# Fitting an antibody to a bacterial pleckstrin homology domain

The surface this antibody covers is a short, largely hydrophobic helix, the loops on either side of it, and a neighbouring stretch of strand and loop. It belongs to a bacterial pleckstrin homology domain-containing protein from Brevibacillus. Every structure and ranking here is computed, and none is measured.

The target sequence, possibly one domain of the protein: MDVSRTIQFGPSECTLALSGWRAVIAFENRITMPYRFIKHVQVDSFTPEPGTLRMPGTEIPFSSTYAGRFLYGNDWYFLSFERTNHLLLLDLEGHAKYRKIVVQVENPTEIAVTLQQHLLAQHE

The starting Fv, with its heavy and light variable domains: VH: EVQLQQSGTVLARPGASVKMSCEASGYTYTFSLTHWLKKRPGQGLEWIGTINPKTGFTSYNQRFKGKAKLTAVTSTSTAYMELSSLTNEDSAVYYCTRFDFDPRTDFWNFYWGQGTTLTVSS VL: DIQMTQTTSSLSASLGDRVTISCRASQDIGKWLTWYQQKPDGTVKLLIYYADKLHSGVPSRFSGSGSGTDYSLTISNLEQEDVANYFCQQLFQLPLTFGGGTKLEIK

Backbone model:
């Protein structure tokens, strides 16, 4: 069981918590996301073309490993994954730091369903 | 097999700035981060900050923001730390360490430099 | 910040002994704990990672254990080359924090 990336659900917000080397290479321990800022939740693939993601985040050569904050177009993404499929994708609007979160978690479909239930309960 | 060679002892006066170096040798094609640590007598190690030497991205311990500045030069495999506005509290041994990580094998290590002693006196 | 505590600052033992060095974290660190050996000449090497995994090239007489907040390093069949300072570090989150160390001597 990989617990180095978890989603913690609160009444008005959820938190992506990182631990271990994944927190270190991403330079981030926690990202708090109020549900009102989460516009879309998907489980999908994310494969950035070489050269389309710009600093300052970590990209490890010869692997599908991305960690940290990346500028993609004019938007800031937070990436944390070692494979490009079965990722949890969160589209954010109004968040102070990120427009999109792309993260590898255990059981991403189950997390996405739970998150959607919280979003519906907020009555956007 | 990675070896880290740090620059020599520094004597400085209060208010001055100092820049110390950490040169790595024995590199292979692995991911690495350079961490800087402070050790004062009678105290444990403190993490100052981290730099990704390939991208130049840095993250600092809040206690050292404004005090320490980390840079790196990839062509010489050398990381640098500059300490500014020196006080007696900055007298310490400063270590660089290198975190090497291979996500495909889950192999990693921390390599350590020998330390640089800074003495700040009036 | 996560405080790492090694209450024993020095330890004296005989060749062939089994010694145990303790490290306590101020919160659960999920086994994200490393052990380092610093020899008298100042060189430092990684012994144990993820609380109980032996790093490549480290003799099997070293072992780690623990979970939650309480962790231990055990050295069996103590040898003269094991004279060193042993300290722990949490790799759970930033800022990285370290134990104060335990110096091991042979009597």
């Amino acid at each position: 069981m990989d617990v180095s990336r978890t989603i913690q659900f609160g009444p008005s917000e959820c938190t992506l918590a990182l631990s271990g080397w994944r927190a270190v290479i991403a330079f981030e321990n926690r990202i708090t996301m109020p549900y009102r800022f989460i516009k879309h939740v998907q489980v999908d693939s994310f494969t950035p073309e070489p050269g389309t993601l710009r600093m300052p985040g970590t990209e490890i050569p010869f692997s599908s490993t991305y960690a940290g904050r990346f500028l993609y177009g004019n938007d800031w993404y937070f990436l944390s994954f070692e494979r490009t499929n079965h990722l949890l994708l969160l589209d954010l609007e109004g968040h102070a730091k990120y427009r999109k979160i792309v993260v590898q978690v255990e059981n991403p479909t189950e997390i996405a369903v739970t998150l959607q239930q919280h979003l519906l309960a907020q009555h956007e | 097999e990675v070896q880290l060679q740090q620059s020599g002892t520094v004597l400085a006066r209060p208010g001055a700035s100092v820049k110390m170096s950490c040169e790595a040798s024995g590199y292979t094609y692995t991911f690495s981060l350079t961490h800087w640590l402070k050790k004062r007598p009678g105290q444990g190690l403190e993490w100052i900050g981290t730099i990704n030497p390939k991208t130049g991205f840095t993250s600092y311990n809040q206690r050292f923001k404004g005090k320490a500045k980390l840079t790196a030069v990839t062509s010489t495999s050398t990381a640098y730390m500059e300490l500014s506005s020196l006080t007696n509290e900055d007298s310490a041994v400063y270590y660089c360490t290198r975190f090497d990580f291979d996500p495909r094998t889950d192999f990693w290590n921390f390599y350590w430099g020998q330390g640089t002693t800074l003495t700040v006196s009036s | 910040d996560i405080q790492m505590t090694q209450t024993t600052s020095s330890l004296s033992a005989s060749l062939g002994d089994r010694v145990t060095i303790s490290c306590r974290a101020s919160q659960d660190i999920g086994k994200w704990l490393t052990w380092y050996q610093q020899k008298p000449d100042g060189t430092v090497k990684l012994l144990i990672y993820y609380a109980d995994k032996l790093h490549s090239g480290v003799p099997s007489r070293f072992s780690g254990s623990g979970s939650g907040t309480d962790y231990s390093l055990t050295i069996s069949n103590l040898e003269q080359e094991d004279v060193a300072n042993y300290f722990c570090q949490q790799l759970f989150q930033l800022p990285l924090t370290f134990g104060g160390g335990t110096k091991l001597e042979i009597k």

Numbering runs sequentially along each chain, without a standard antibody scheme. Antibody residues are labelled heavy or light. Each mutant is made from and compared with the reference, the best design so far.

1. Q: How does the starting design respond to heavy p.Trp108Glu / light p.Gln93Tyr? A: The mutant ranks far lower. Heavy Trp108, in CDR-H3, has no lasting target contact, while light Gln93, in CDR-L3, rests against target Asn29. With an acid at the first position and a ring at the second, the complex cannot be modelled reliably. Neither substitution can be blamed individually.

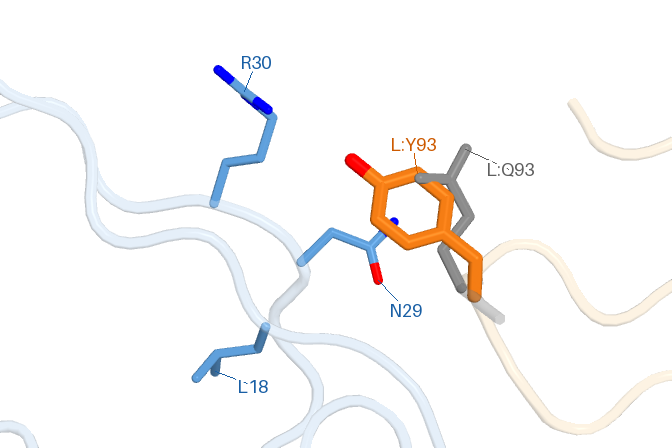
Light p.Gln93Tyr near target Leu18, Asn29 and Arg30, with the old side chain gray, the new one orange and the target blue. Each close-up shows one of several predicted models, with close polar atoms joined by dashes; only those that persist from model to model count as bonds in the text.

2. Q: What comes of heavy p.Thr55His / light p.Leu94Phe? A: This pair ranks far below the reference. Heavy Thr55, in CDR-H2, skims target Met55, Pro56 and Gly57. Light Leu94 lies against target Phe27 and hydrogen-bonds through its backbone to Asn29. Both replacements add rings and might crowd the interface, but there is no trustworthy model to check.

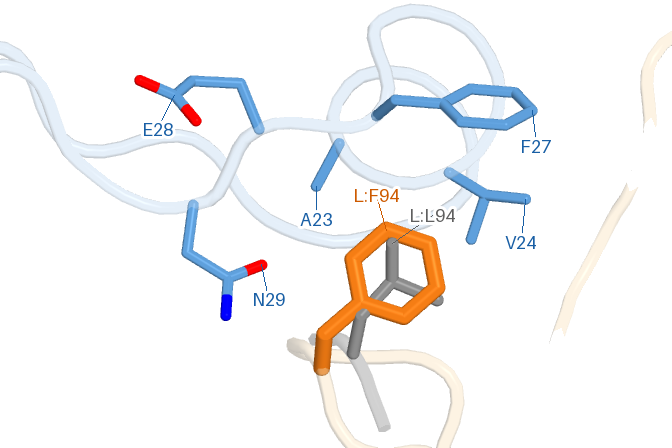
Light p.Leu94Phe beside target Val24, Phe27 and Asn29.

3. Q: What happens with heavy p.Thr28Ser, in CDR-H1? A: It ranks far lower, and the predicted placement becomes uncertain. The substitution removes only a methyl group from a residue with no consistent target contact, so the contacts do not explain the result.

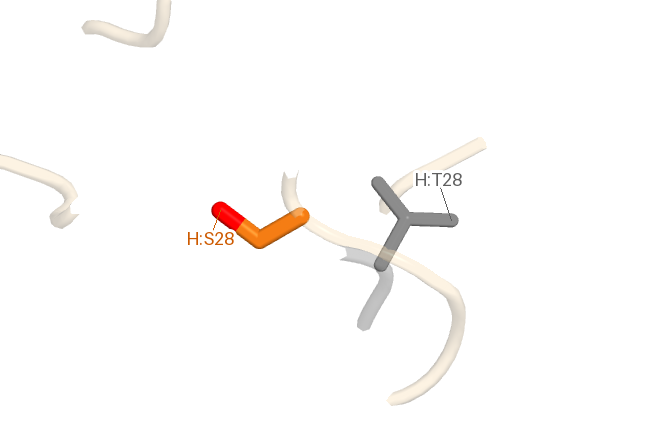
Heavy p.Thr28Ser, with no target residue close enough to draw.

4. Q: How does heavy p.Thr55Arg fare? A: It ranks lower. The arginine brushes target Gly57 and Glu59, with no salt bridge to pay for its long, charged side chain. Elsewhere, heavy Leu33 loses target Val24 and light Gln93 loses target Asn29, suggesting that the added bulk shifts the antibody.

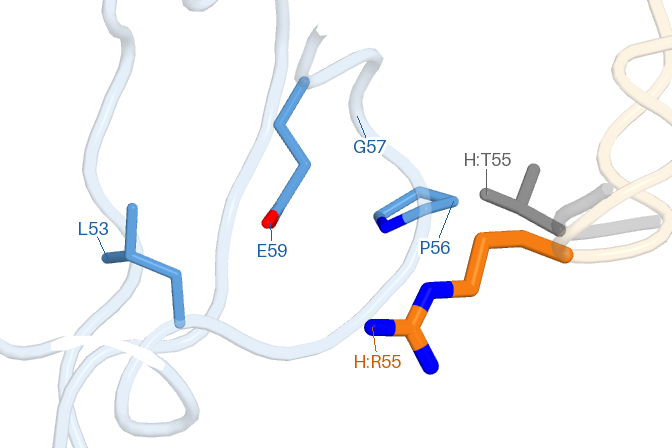
Heavy p.Thr55Arg near target Pro56, Gly57 and Glu59.

5. Q: What does heavy p.Leu33Phe do? A: The mutant ranks much lower. In the reference, this CDR-H1 leucine nestles among target Val24, Ile25 and Phe27. Phenylalanine is also hydrophobic, but larger and flatter, and it yields no dependable arrangement of the complex. The space may simply suit leucine's shape better.

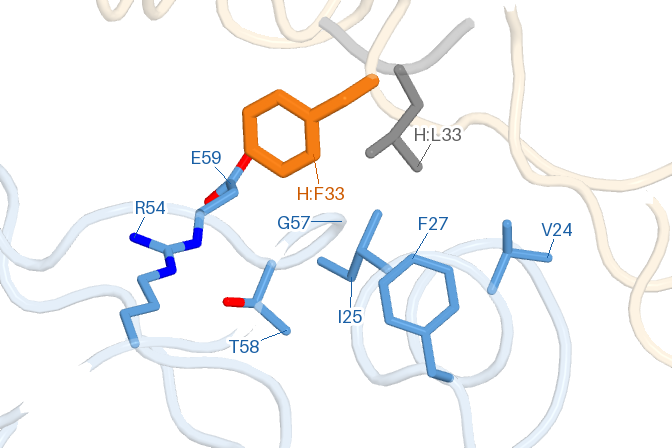
Heavy p.Leu33Phe among target Val24, Ile25 and Phe27.

6. Q: Where does heavy p.Pro103Ile land? A: Far lower in the ranking. The CDR-H3 proline touches target Ile60, while the isoleucine version cannot be placed with confidence. Proline restricts the backbone, so it may hold the loop in a shape that another hydrophobic residue does not preserve.

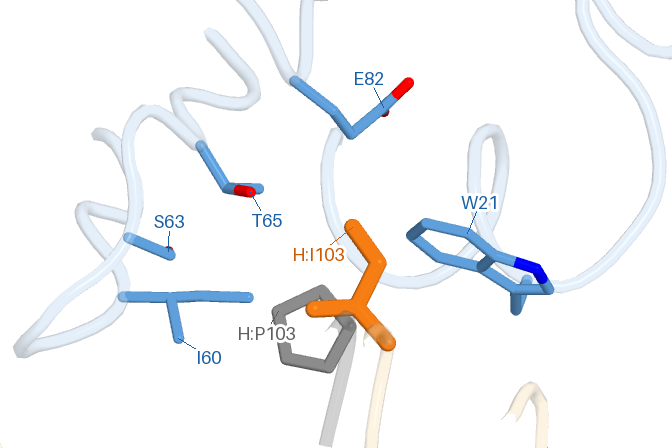
Heavy p.Pro103Ile near target Trp21, Ile60 and Thr65.

7. Q: What about heavy p.Phe101Tyr / light p.Trp32Tyr? A: Together they rank far lower, with no convincing model of the complex. Heavy Phe101, in CDR-H3, meets target Trp21 and Ile60, and light Trp32, in CDR-L1, covers target Ser19, Gly20 and Trp21. One substitution adds a hydroxyl to a greasy contact and the other shrinks a ring system. Either could be costly.

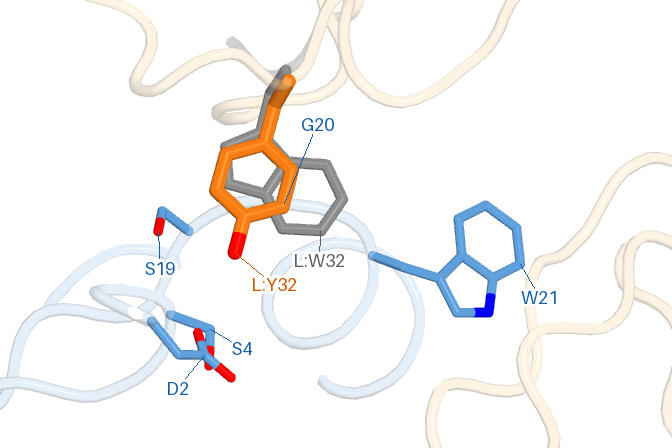
Light p.Trp32Tyr beside target Ser19, Gly20 and Trp21.

8. Q: How does heavy p.Phe57Glu / light p.Leu91Phe compare? A: It ranks higher and becomes the reference. Heavy Glu57, in CDR-H2, keeps the old contacts with target Phe27 and Pro56 and adds a salt bridge to Arg69. Light Phe91, in CDR-L3, keeps target Val24 and reaches Trp21, although the backbone hydrogen bond to Gly20 goes. Heavy Thr55 also settles against target Pro56 and hydrogen-bonds to its backbone. The charge pair and the aromatic contact are both plausible contributors.

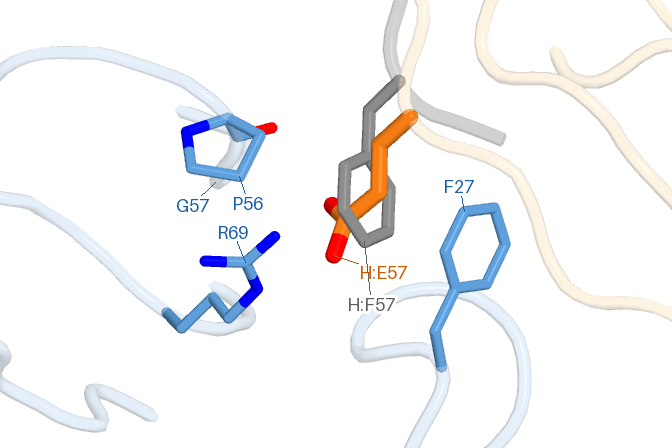
Heavy p.Phe57Glu with target Phe27, Pro56 and Arg69.

9. Q: What follows from heavy p.Thr55Leu / p.Ser59Thr? A: The mutant ranks far lower, and its position on the target is unresolved. Leucine lacks the hydroxyl that heavy Thr55 can offer target Pro56, and threonine adds a methyl where heavy Ser59 meets target Phe27. Lost hydrogen bonding or crowding in CDR-H2 could be responsible.

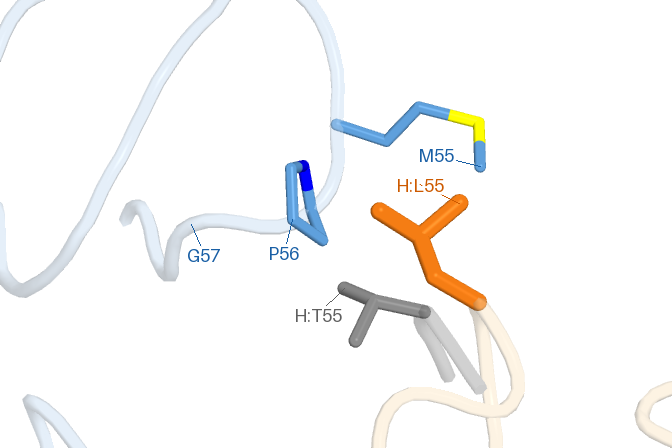
Heavy p.Thr55Leu, laid onto the reference pose, near target Met55, Pro56 and Gly57.

10. Q: What does light p.Gln93Tyr do by itself? A: It ranks higher and is carried forward. Glutamine touches only target Asn29, whereas tyrosine spreads across Ala23, Val24, Phe27, Glu28 and Asn29 and hydrogen-bonds to the backbone of Phe27 and Glu28. A ring with a polar tip seems to suit this helix end, outweighing the lost backbone bond from light Leu94 to target Asn29. Mutant 1 contained the same substitution, so its partner or the background evidently matters.

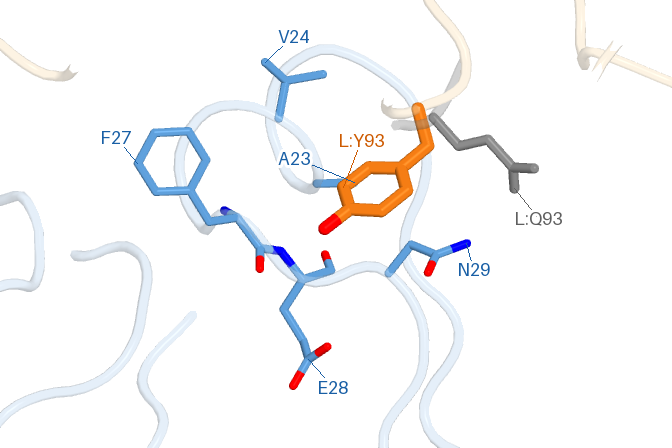
Light p.Gln93Tyr with target Ala23, Val24, Phe27, Glu28 and Asn29.

11. Q: How does the design take heavy p.Asn52Met / p.Arg104Trp? A: It ranks far lower. In the reference, heavy Asn52 in CDR-H2 hydrogen-bonds to target Thr58, and heavy Arg104 in CDR-H3 lies along target Phe62 and Ser63. Both polar side chains become hydrophobic, and methionine is a poor substitute for an amide in hydrogen bonding. With no reliable structure, the cause stays open.

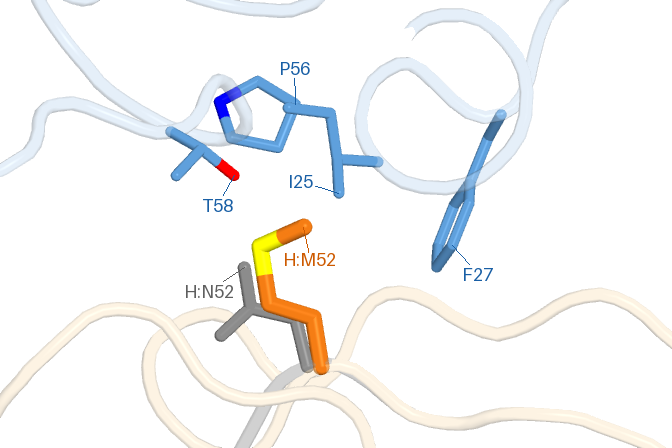
Heavy p.Asn52Met near target Ile25, Phe27 and Thr58.

12. Q: What is the effect of heavy p.Phe101Ile / light p.Ala51Thr? A: The pair ranks higher, giving a new reference. Heavy Ile101 keeps the contact with target Trp21, while light position 51, in CDR-L2, has no stable target contact before or after. Nearby, heavy Pro103 gains target Thr65 and heavy Asp106 hydrogen-bonds to target Trp21. The smaller hydrophobe may let CDR-H3 settle, though the light substitution could contribute indirectly.

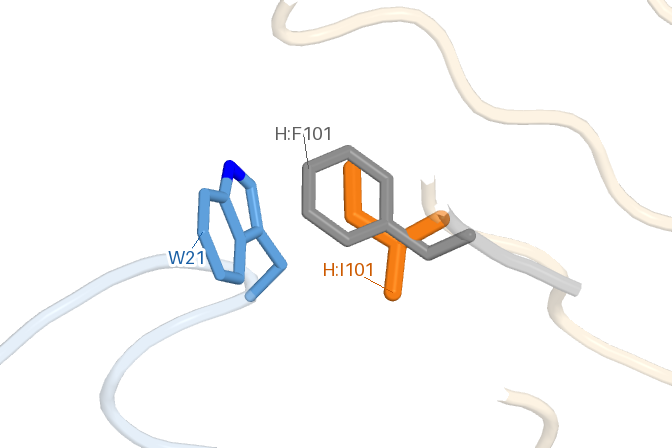
Heavy p.Phe101Ile beside target Trp21.

13. Q: How does heavy p.Ser59Asn / light p.Trp32Asn turn out? A: It ranks below the reference. Heavy Asn59 still touches target Phe27. Light Asn32, however, only grazes target Gly20, where tryptophan covers Ser19 through Trp21 and hydrogen-bonds to Ser19. Light Tyr93 also loses target Ala23, Val24 and its bond to Phe27. A few gains elsewhere, including heavy Trp108 against target Trp21, apparently do not compensate.

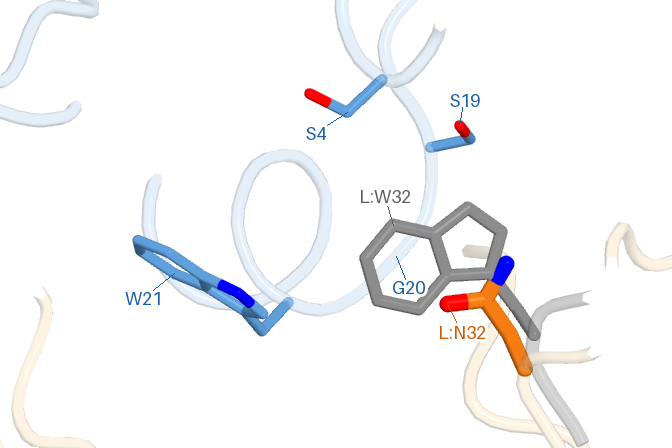
Light p.Trp32Asn near target Ser19, Gly20 and Trp21.

14. Q: What results from heavy p.Thr58Leu / heavy p.Asp106Glu / light p.Lys53Arg? A: The trio ranks lower. Heavy Glu106, in CDR-H3, trades aspartate's hydrogen bond to target Trp21 for packing against it and a salt bridge to Arg22. Heavy position 58, in CDR-H2, remains marginal to target Phe27, and light position 53, in CDR-L2, still makes no regular contact. Meanwhile, light Trp32 loses its bond to target Ser19, and light Tyr93 loses target Ala23 and Val24, which may outweigh the new charge pair.

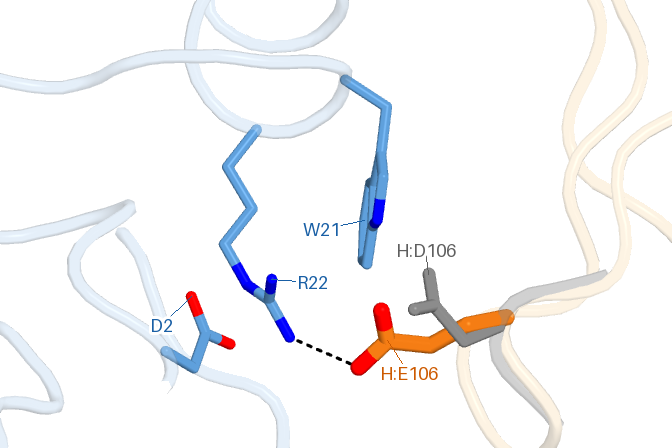
Heavy p.Asp106Glu with target Trp21 and Arg22.

15. Q: And heavy p.Thr58Leu / p.Asp106Glu / p.Trp108Glu? A: This combination ranks higher and takes over as the reference. Heavy Glu106 again lies against target Trp21 and pairs with Arg22, but now light Trp32 and Tyr93 keep their contacts. Heavy Leu58 and Glu108 only skim target Phe27 and Trp21, respectively, like the residues they replace. Heavy Asn52 gains target Phe27, while light Leu94 loses target Val24. The difference from mutant 14 could come from adding heavy Glu108 or from keeping light Lys53.

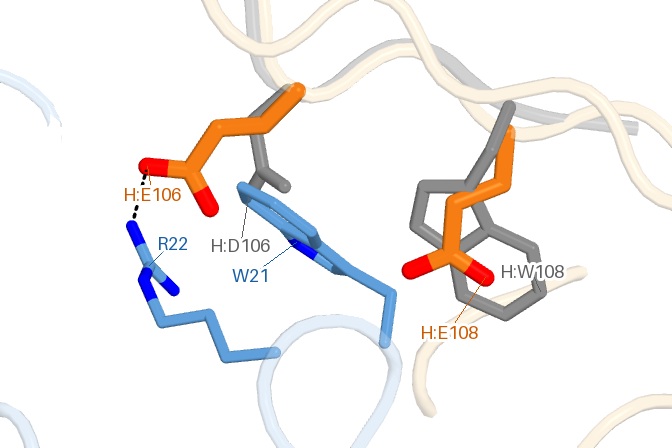
Heavy p.Asp106Glu / p.Trp108Glu near target Trp21 and Arg22.

16. Q: Where does heavy p.Leu58Trp / light p.Trp32Gln rank? A: Far lower. Heavy Trp58 makes no more of target Phe27 than leucine does. Light Gln32 keeps target Gly20 but gives up Ser19 and Trp21, and light Tyr93 loses the same contacts as in mutant 13, although new hydrogen bonds form elsewhere. The repetition suggests that the broad indole at light 32 helps seat the light chain, but it is never replaced alone.

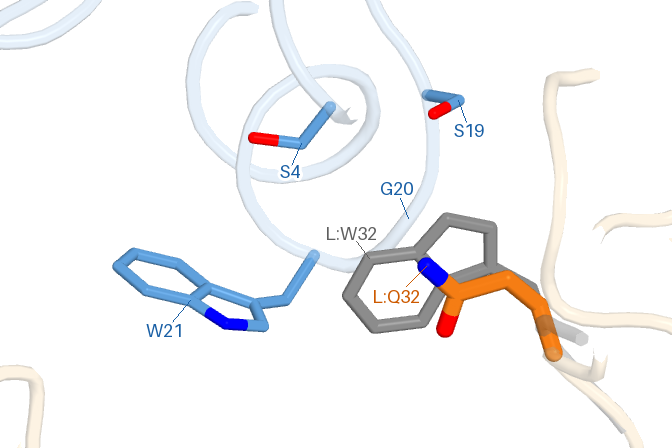
Light p.Trp32Gln near target Ser19, Gly20 and Trp21.

The best design overall is mutant 15, which ranks far higher than the start and has a confidently predicted interface. It carries heavy p.Phe57Glu / p.Thr58Leu / p.Phe101Ile / p.Asp106Glu / p.Trp108Glu and light p.Ala51Thr / p.Leu91Phe / p.Gln93Tyr.

Its sequence: VH: EVQLQQSGTVLARPGASVKMSCEASGYTYTFSLTHWLKKRPGQGLEWIGTINPKTGELSYNQRFKGKAKLTAVTSTSTAYMELSSLTNEDSAVYYCTRFDIDPRTEFENFYWGQGTTLTVSS VL: DIQMTQTTSSLSASLGDRVTISCRASQDIGKWLTWYQQKPDGTVKLLIYYTDKLHSGVPSRFSGSGSGTDYSLTISNLEQEDVANYFCQQFFYLPLTFGGGTKLEIK

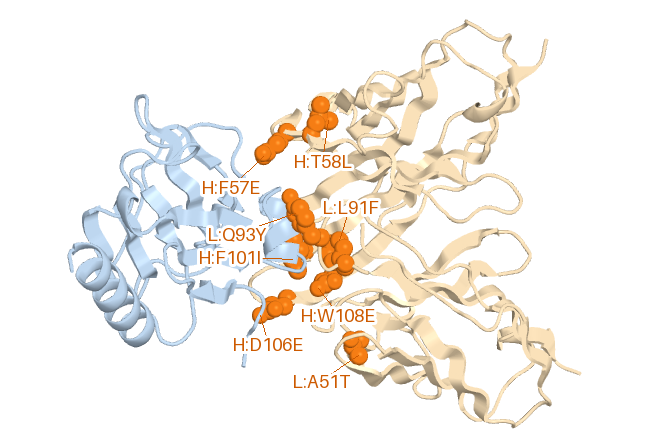
The final complex, with the target pale blue, the antibody pale orange and side chains that differ from the start as orange spheres.

So what does this target want? The predictions favor hydrophobic cover for its helix. Target Trp21 is surrounded by heavy Phe99, Ile101 and Pro103 and light Trp32 and Phe91. Heavy Leu33 meets target Val24, Ile25 and Phe27, while heavy Phe31 spans target Ile25, Thr58 and Ile60. The clearest single gain is light Tyr93, which offers both a ring and hydrogen bonding at the helix end.

Around that core, the models favor well-placed polar groups: heavy Asn52 for target Thr58, the light Phe92 backbone for target Gly20, and heavy Glu106 for target Arg22, although that salt bridge alone does not guarantee a gain. The bridge from heavy Glu57 to target Arg69 is absent from the final model, so it looks less dependable.

The predictions argue against enlarging heavy Leu33 or Thr55, replacing heavy Pro103, or shrinking light Trp32, the last on the evidence of paired substitutions only. They also favor keeping heavy Thr28, where even a small change away from the target ranks far lower.